Engineer: The target is a putative restriction endonuclease domain-containing protein from Synechococcales, possibly just one domain of it: MFDSSTGFRLPDGSVLSPDASLVSQQRWETLSTQERRSFVPLCPDLVVELASPSDEGPRGLTALRRKMAVYQANGARLGWLLLPDECAVEVWPASGEPQRLEQLEWLEAGSEFPGLRLELAEIWAG

The starting nanobody, numbered sequentially along its chain, is: QVQLQESGGGLVQAGGSLRLSCAASGNIKTPDSMGWYRQAPGKEREFVAAILKAKILLYADSVKGRFTISRDNAKNTVYLQMNSLKPEDTAVYYCASLSSGYWGQGTQVTVSS

Analyst: All structures and binding outcomes here are predictions from modelled interfaces, not measurements.

Engineer: What does L58K do in the binder's CDR2?

Analyst: L58 has no assignable partners, because the starting design, our reference, has no reliable placement on the target. The substitution is predicted to impair binding. Placement stays uncertain, so contacts cannot explain why.

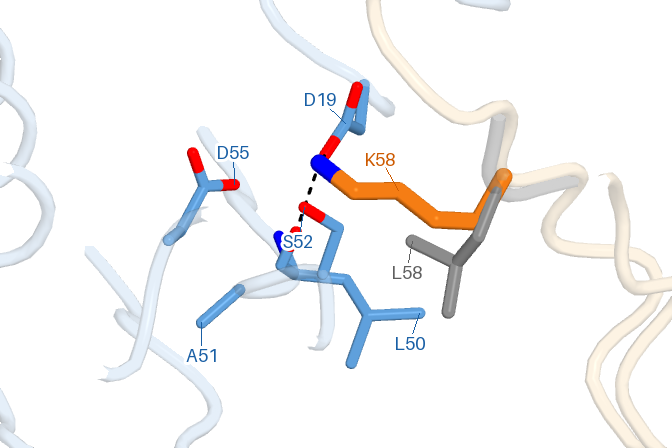
L58K, with the old binder overlaid on the new pose, shows the old side chain in gray, the new in orange, and target D19, L50, A51, S52 and D55 in blue. Each close-up shows one of several predicted models, with close polar atoms joined by dashes; the text goes by what most predictions agree on, which may be fewer bonds.

Engineer: What about S33K/K55Y, in CDR1 and CDR2?

Analyst: Neither original residue has known contacts. The pair is predicted to diminish binding, and with the docking still unresolved, neither substitution can be singled out.

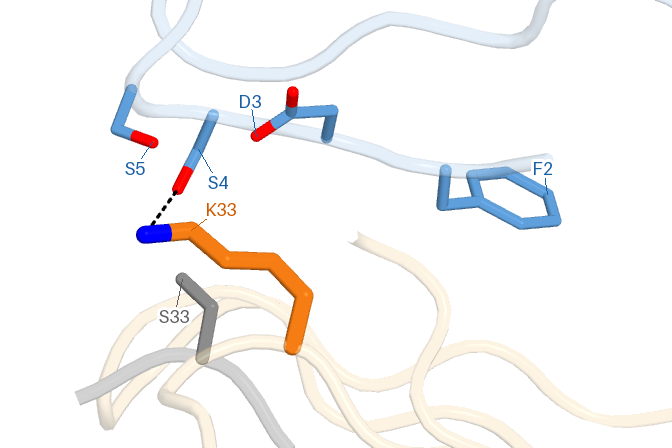
S33K is shown with target F2, D3, S4 and S5.

Engineer: And I56P in CDR2, where the isoleucine's partners are also unknown?

Analyst: The modelled interface deteriorates, again without a dependable pose. Proline restricts the backbone and removes its amide hydrogen, which might not suit this loop.

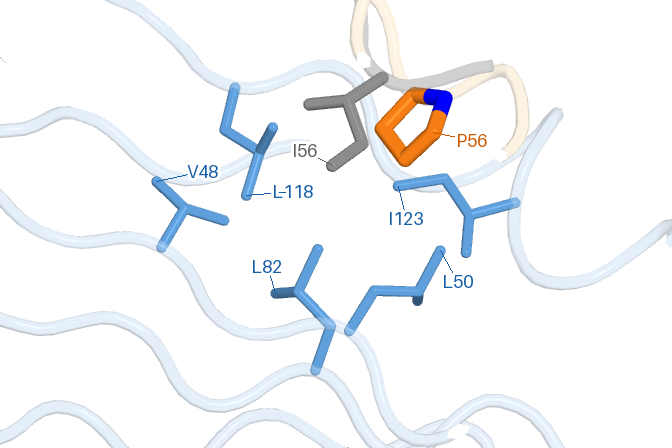
I56P is shown with target V48, L50, L82, L118 and I123.

Engineer: How does S33A/L57D fare, removing a CDR1 hydroxyl and adding a CDR2 acid?

Analyst: Neither starting residue has an established partner. The combination is predicted to be deleterious, and the complex remains too uncertain to say why.

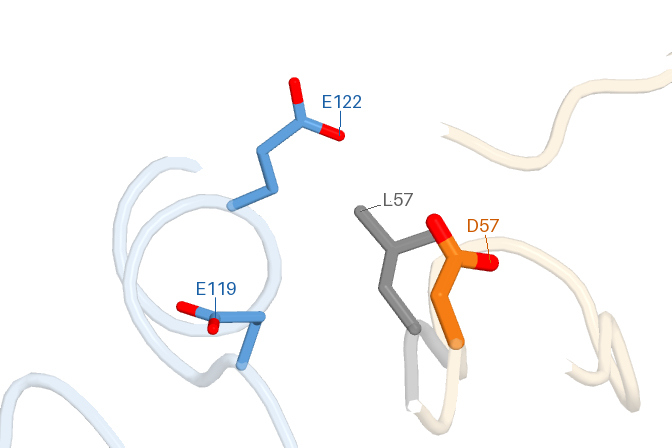
L57D is shown with target E119 and E122.

Engineer: Does K55I matter, at a lysine with no defined contacts?

Analyst: It is predicted to be roughly neutral. The binder still has no settled position, and the starting design remains the reference.

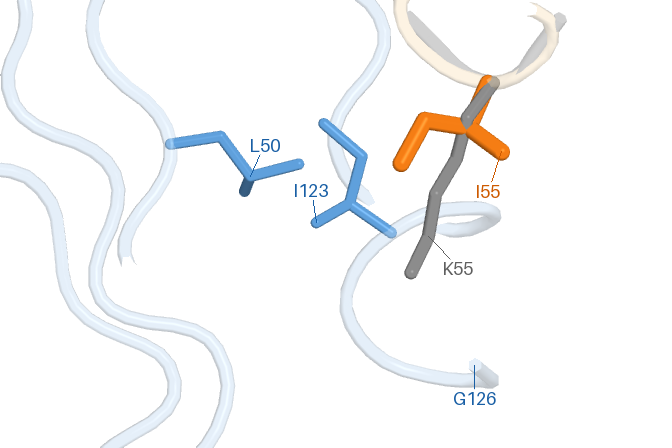
K55I is shown with target L50, I123 and G126.

Engineer: What happens with Y59F in CDR2?

Analyst: The tyrosine's contacts are likewise undetermined. Removing its hydroxyl is predicted to improve binding, and a credible pose emerges. F59 rests against target W106 and E119, while its backbone hydrogen-bonds to that of target R117. The less polar ring may sit more comfortably beside the tryptophan. This design becomes the reference.

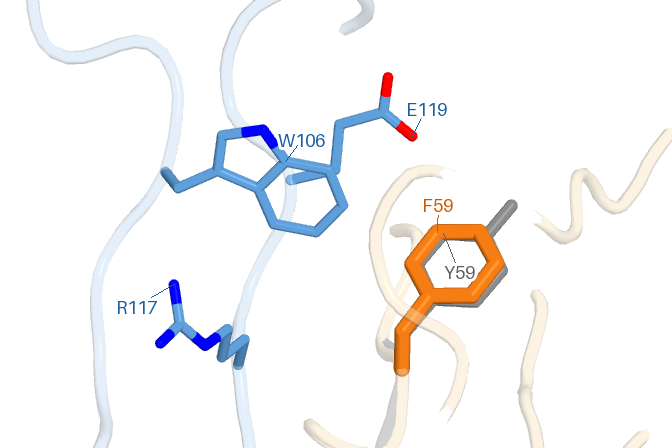
Y59F is shown with target W106, R117 and E119.

Engineer: In that reference's CDR2, K53 lies against target D19 and K55 against target L50. What does K53L/K55I do?

Analyst: It is predicted to impair binding, and the pose becomes unreliable. Losing a positive charge near D19 is a possible cause, but both lysines change together. The reference keeps them.

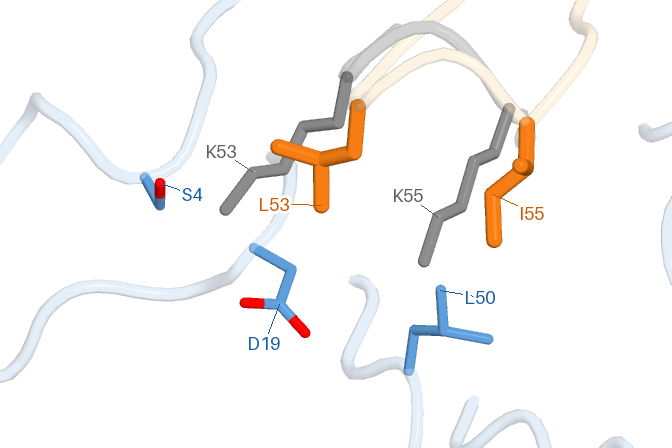
K53L/K55I is shown with target S4, D19 and L50.

Engineer: Binder L57 touches target E119 and E122 and shares a backbone hydrogen bond with E119. How about L57K?

Analyst: The modelled interface improves. K57 keeps the backbone bond and forms a salt bridge with E122, so a positive charge probably suits these acidic neighbours. Binder L52 and L98 also gain contact with target F2 and M1, respectively. The reference now carries L57K/Y59F.

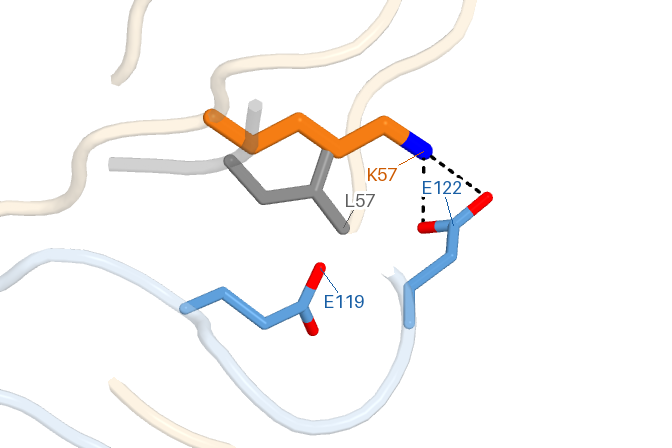
L57K is shown with target E119 and E122.

Engineer: What about K57N/F59M, replacing the lysine paired with target E122 and the ring beside target W106 and E119?

Analyst: This design is predicted to diminish binding. M59 retains the ring's partners, and both backbone bonds survive. N57 adds a hydrogen bond to E119 but loses E122, while binder K55 leaves target L50. The missing salt bridge is a plausible cause, though methionine could also fit less well.

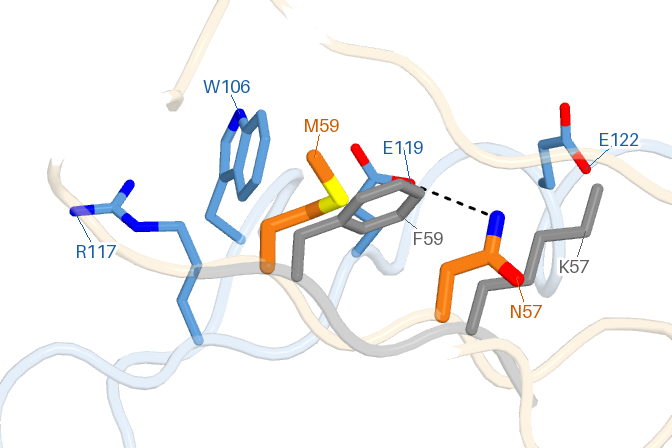
K57N/F59M is shown with target W106, R117, E119 and E122.

Engineer: Binder D32 in CDR1 has no consistent partner, while L58 nestles against target F2, L116 and L118. What comes of D32T/L58Y?

Analyst: The pair is predicted to be strongly deleterious, and the binder's placement becomes doubtful. Tyrosine may be too bulky or polar for that hydrophobic patch, which would fit the earlier result with lysine. D32T could contribute too.

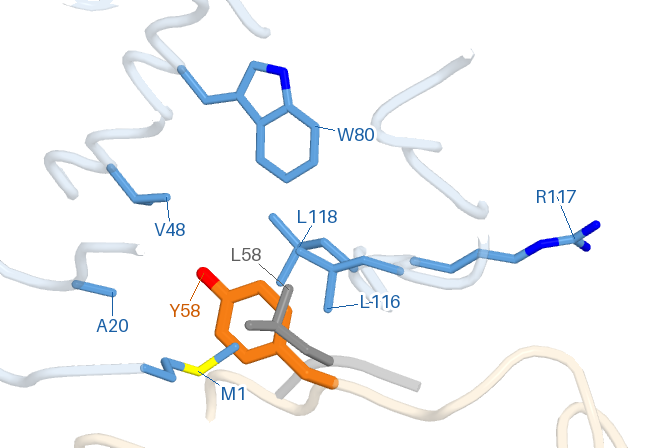
L58Y is shown with target M1, A20, V48, W80, L116, R117 and L118.

Engineer: And M34I, at a CDR1 residue without lasting target contact?

Analyst: It is predicted to impair binding. I34 makes no regular contact either, but binder L98 loses target M1. The effect is presumably indirect, perhaps through the nanobody's internal packing.

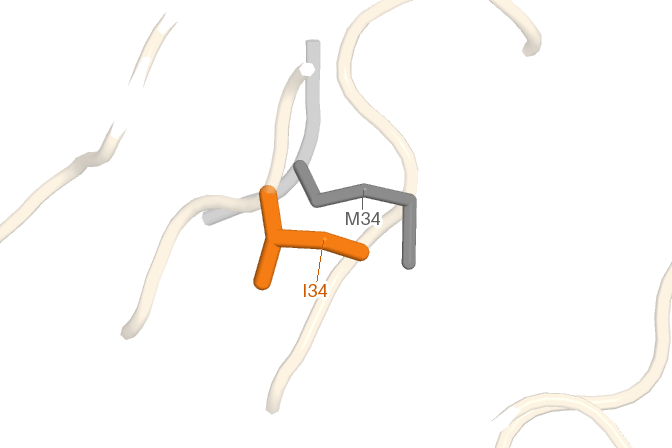
M34I is shown with no target residue near enough to draw.

Engineer: Binder I56 sits against target D19 and A20. What does I56Y do?

Analyst: The modelled interface deteriorates sharply. The binder adopts a different pose, with Y56 against target L50 and I123. Taken with the proline result, this suggests that the position needs something close to isoleucine's shape.

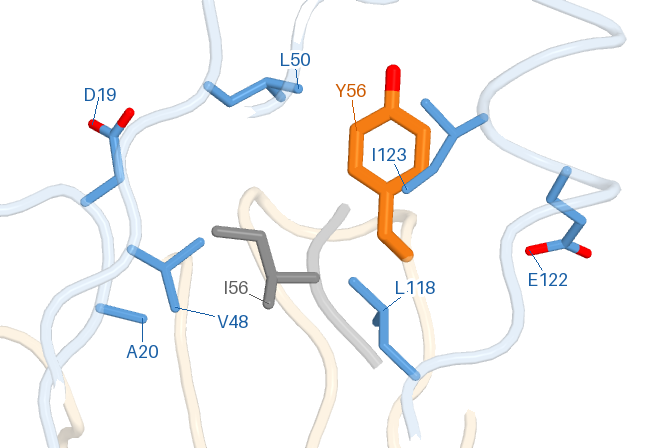
I56Y is shown with target D19, A20, V48, L50, L118, E122 and I123.

Engineer: How does P31S/K55I fare? P31 in CDR1 has no persistent contact, and K55 touches target L50.

Analyst: It is predicted to boost binding greatly and becomes the reference. I55 meets both L50 and I123 of the target, a natural setting for a hydrophobic side chain. S31 has no stable partner, but nearby S33 gains a hydrogen bond to target D3. Binder F47 shifts from target F2 to M1, L52 shifts from F2 to L22, and K53 loses its salt bridge with D19.

Removing proline may let CDR1 settle differently. Neither substitution can take sole credit: K55I was predicted to be neutral in the starting design and deleterious alongside K53L, so any benefit seems to depend on context.

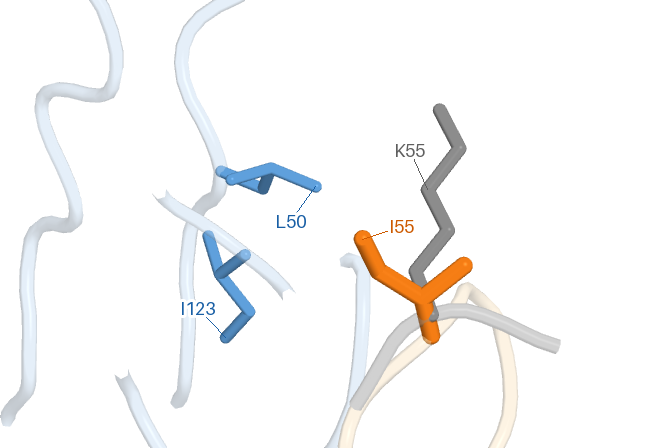
K55I is shown with target L50 and I123.

Engineer: Binder K53 now hydrogen-bonds to the backbone of target S4, and S99 in CDR3 grazes target D3, S5 and W28. What about K53A/S99R?

Analyst: Together they are predicted to diminish binding substantially. A53 only brushes target D19, while R99 bonds to the S4 backbone and leans on S5. Binder L52 loses target L22, and I56 loses A20 and V48. The new bond apparently cannot offset the lost packing.

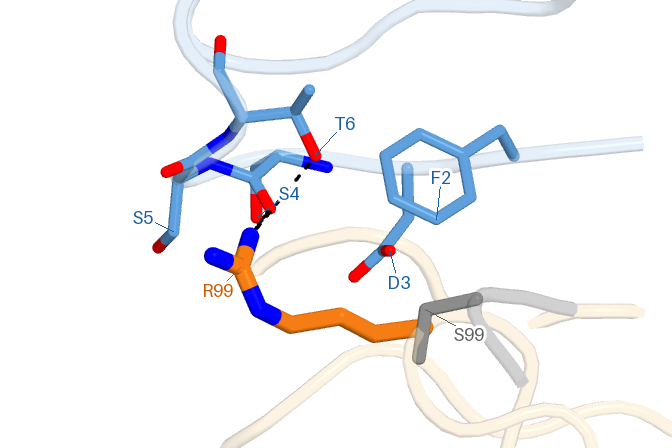
S99R is shown with target F2, D3, S4, S5 and T6.

Engineer: And S99R alone, replacing that lightly touching serine?

Analyst: It too is predicted to be strongly deleterious. R99 merely skims target D3 and S5. Binder L98 loses its backbone bond with D3, L52 loses target L22, and K53 touches target S4 without its former hydrogen bond. Arginine's bulk may disturb the fit here. Since it suffices for a large predicted loss, the previous design says little about K53A.

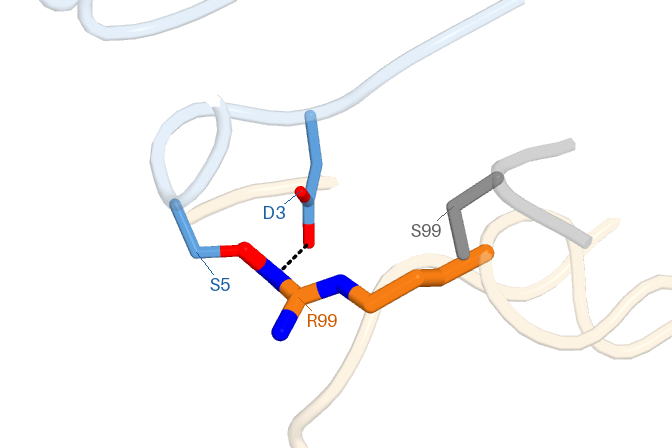
S99R is shown with target D3 and S5.

Engineer: What does K29S do in CDR1, where the lysine has no sustained target contact?

Analyst: The modelled interface deteriorates markedly. S29 has no steady partner either, yet binder L52, K53 and I56 lose their respective links to target L22, S4 and A20. No direct contact explains this, though loop shape or overall charge might.

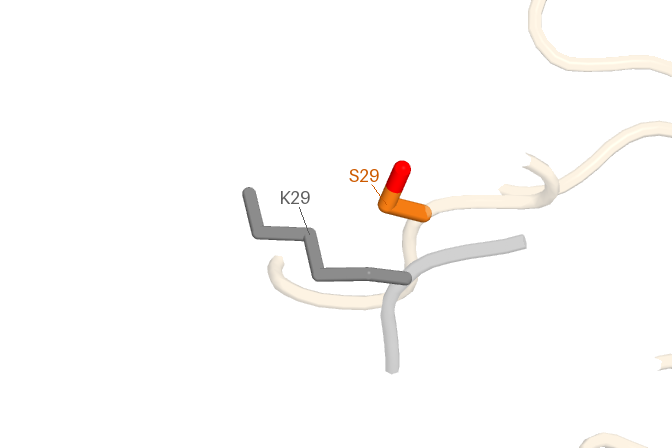
K29S is shown with no target residue near enough to draw.

Engineer: Binder S33 touches and hydrogen-bonds to target D3. What happens with S33D?

Analyst: It is predicted to impair binding severely. D33 hydrogen-bonds to target S4 but puts a negative charge beside D3, probably causing repulsion. Binder F47 and L58 gain target F2, and K57 adds packing with E122. However, F47 loses target M1, L52 loses L22, and K53 loses its bond to S4.

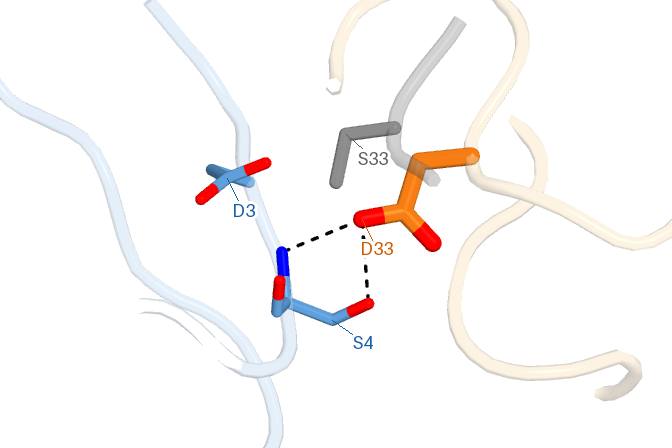
S33D is shown with target D3 and S4.

Engineer: Which design is best overall?

Analyst: The reference carrying P31S/K55I/L57K/Y59F, which has a confidently modelled interface and is predicted to bind far better than the start: QVQLQESGGGLVQAGGSLRLSCAASGNIKTSDSMGWYRQAPGKEREFVAAILKAIIKLFADSVKGRFTISRDNAKNTVYLQMNSLKPEDTAVYYCASLSSGYWGQGTQVTVSS

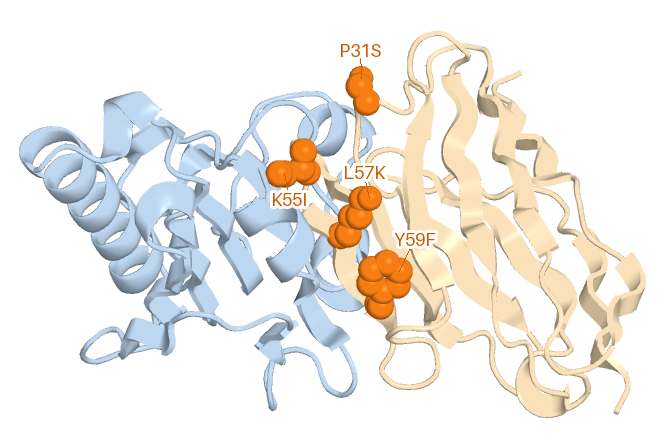
The whole final complex shows the target in pale blue, the binder in pale orange, and side chains that differ from the start as orange spheres.

Engineer: What does this target want from a binder?

Analyst: The predictions favor a hydrophobic CDR2 face with aliphatic side chains. Binder L52 covers target A20 and L22, I55 meets L50 and I123, I56 meets A20 and V48, and L58 sits among L22, W80, L116 and L118. Framework F47 extends this face to target M1 and L116.

Backbone hydrogen bonds join binder K57, F59 and framework D61 to target E119, R117 and G115. Along that edge, the models favor a positive charge at 57 for target E122 and phenylalanine at 59 beside W106. D61 also forms a salt bridge with R117, although no design tests it.

Near the target's N-terminus, binder S33 and the L98 backbone bond to D3, while K53 bonds to the S4 backbone. The predictions favor keeping serine at 33 and 99, and avoiding an acid at 33, arginine at 99, proline or tyrosine at 56, and lysine or probably tyrosine at 58. They also favor retaining binder K29 and M34, which appear to matter without steadily touching the target.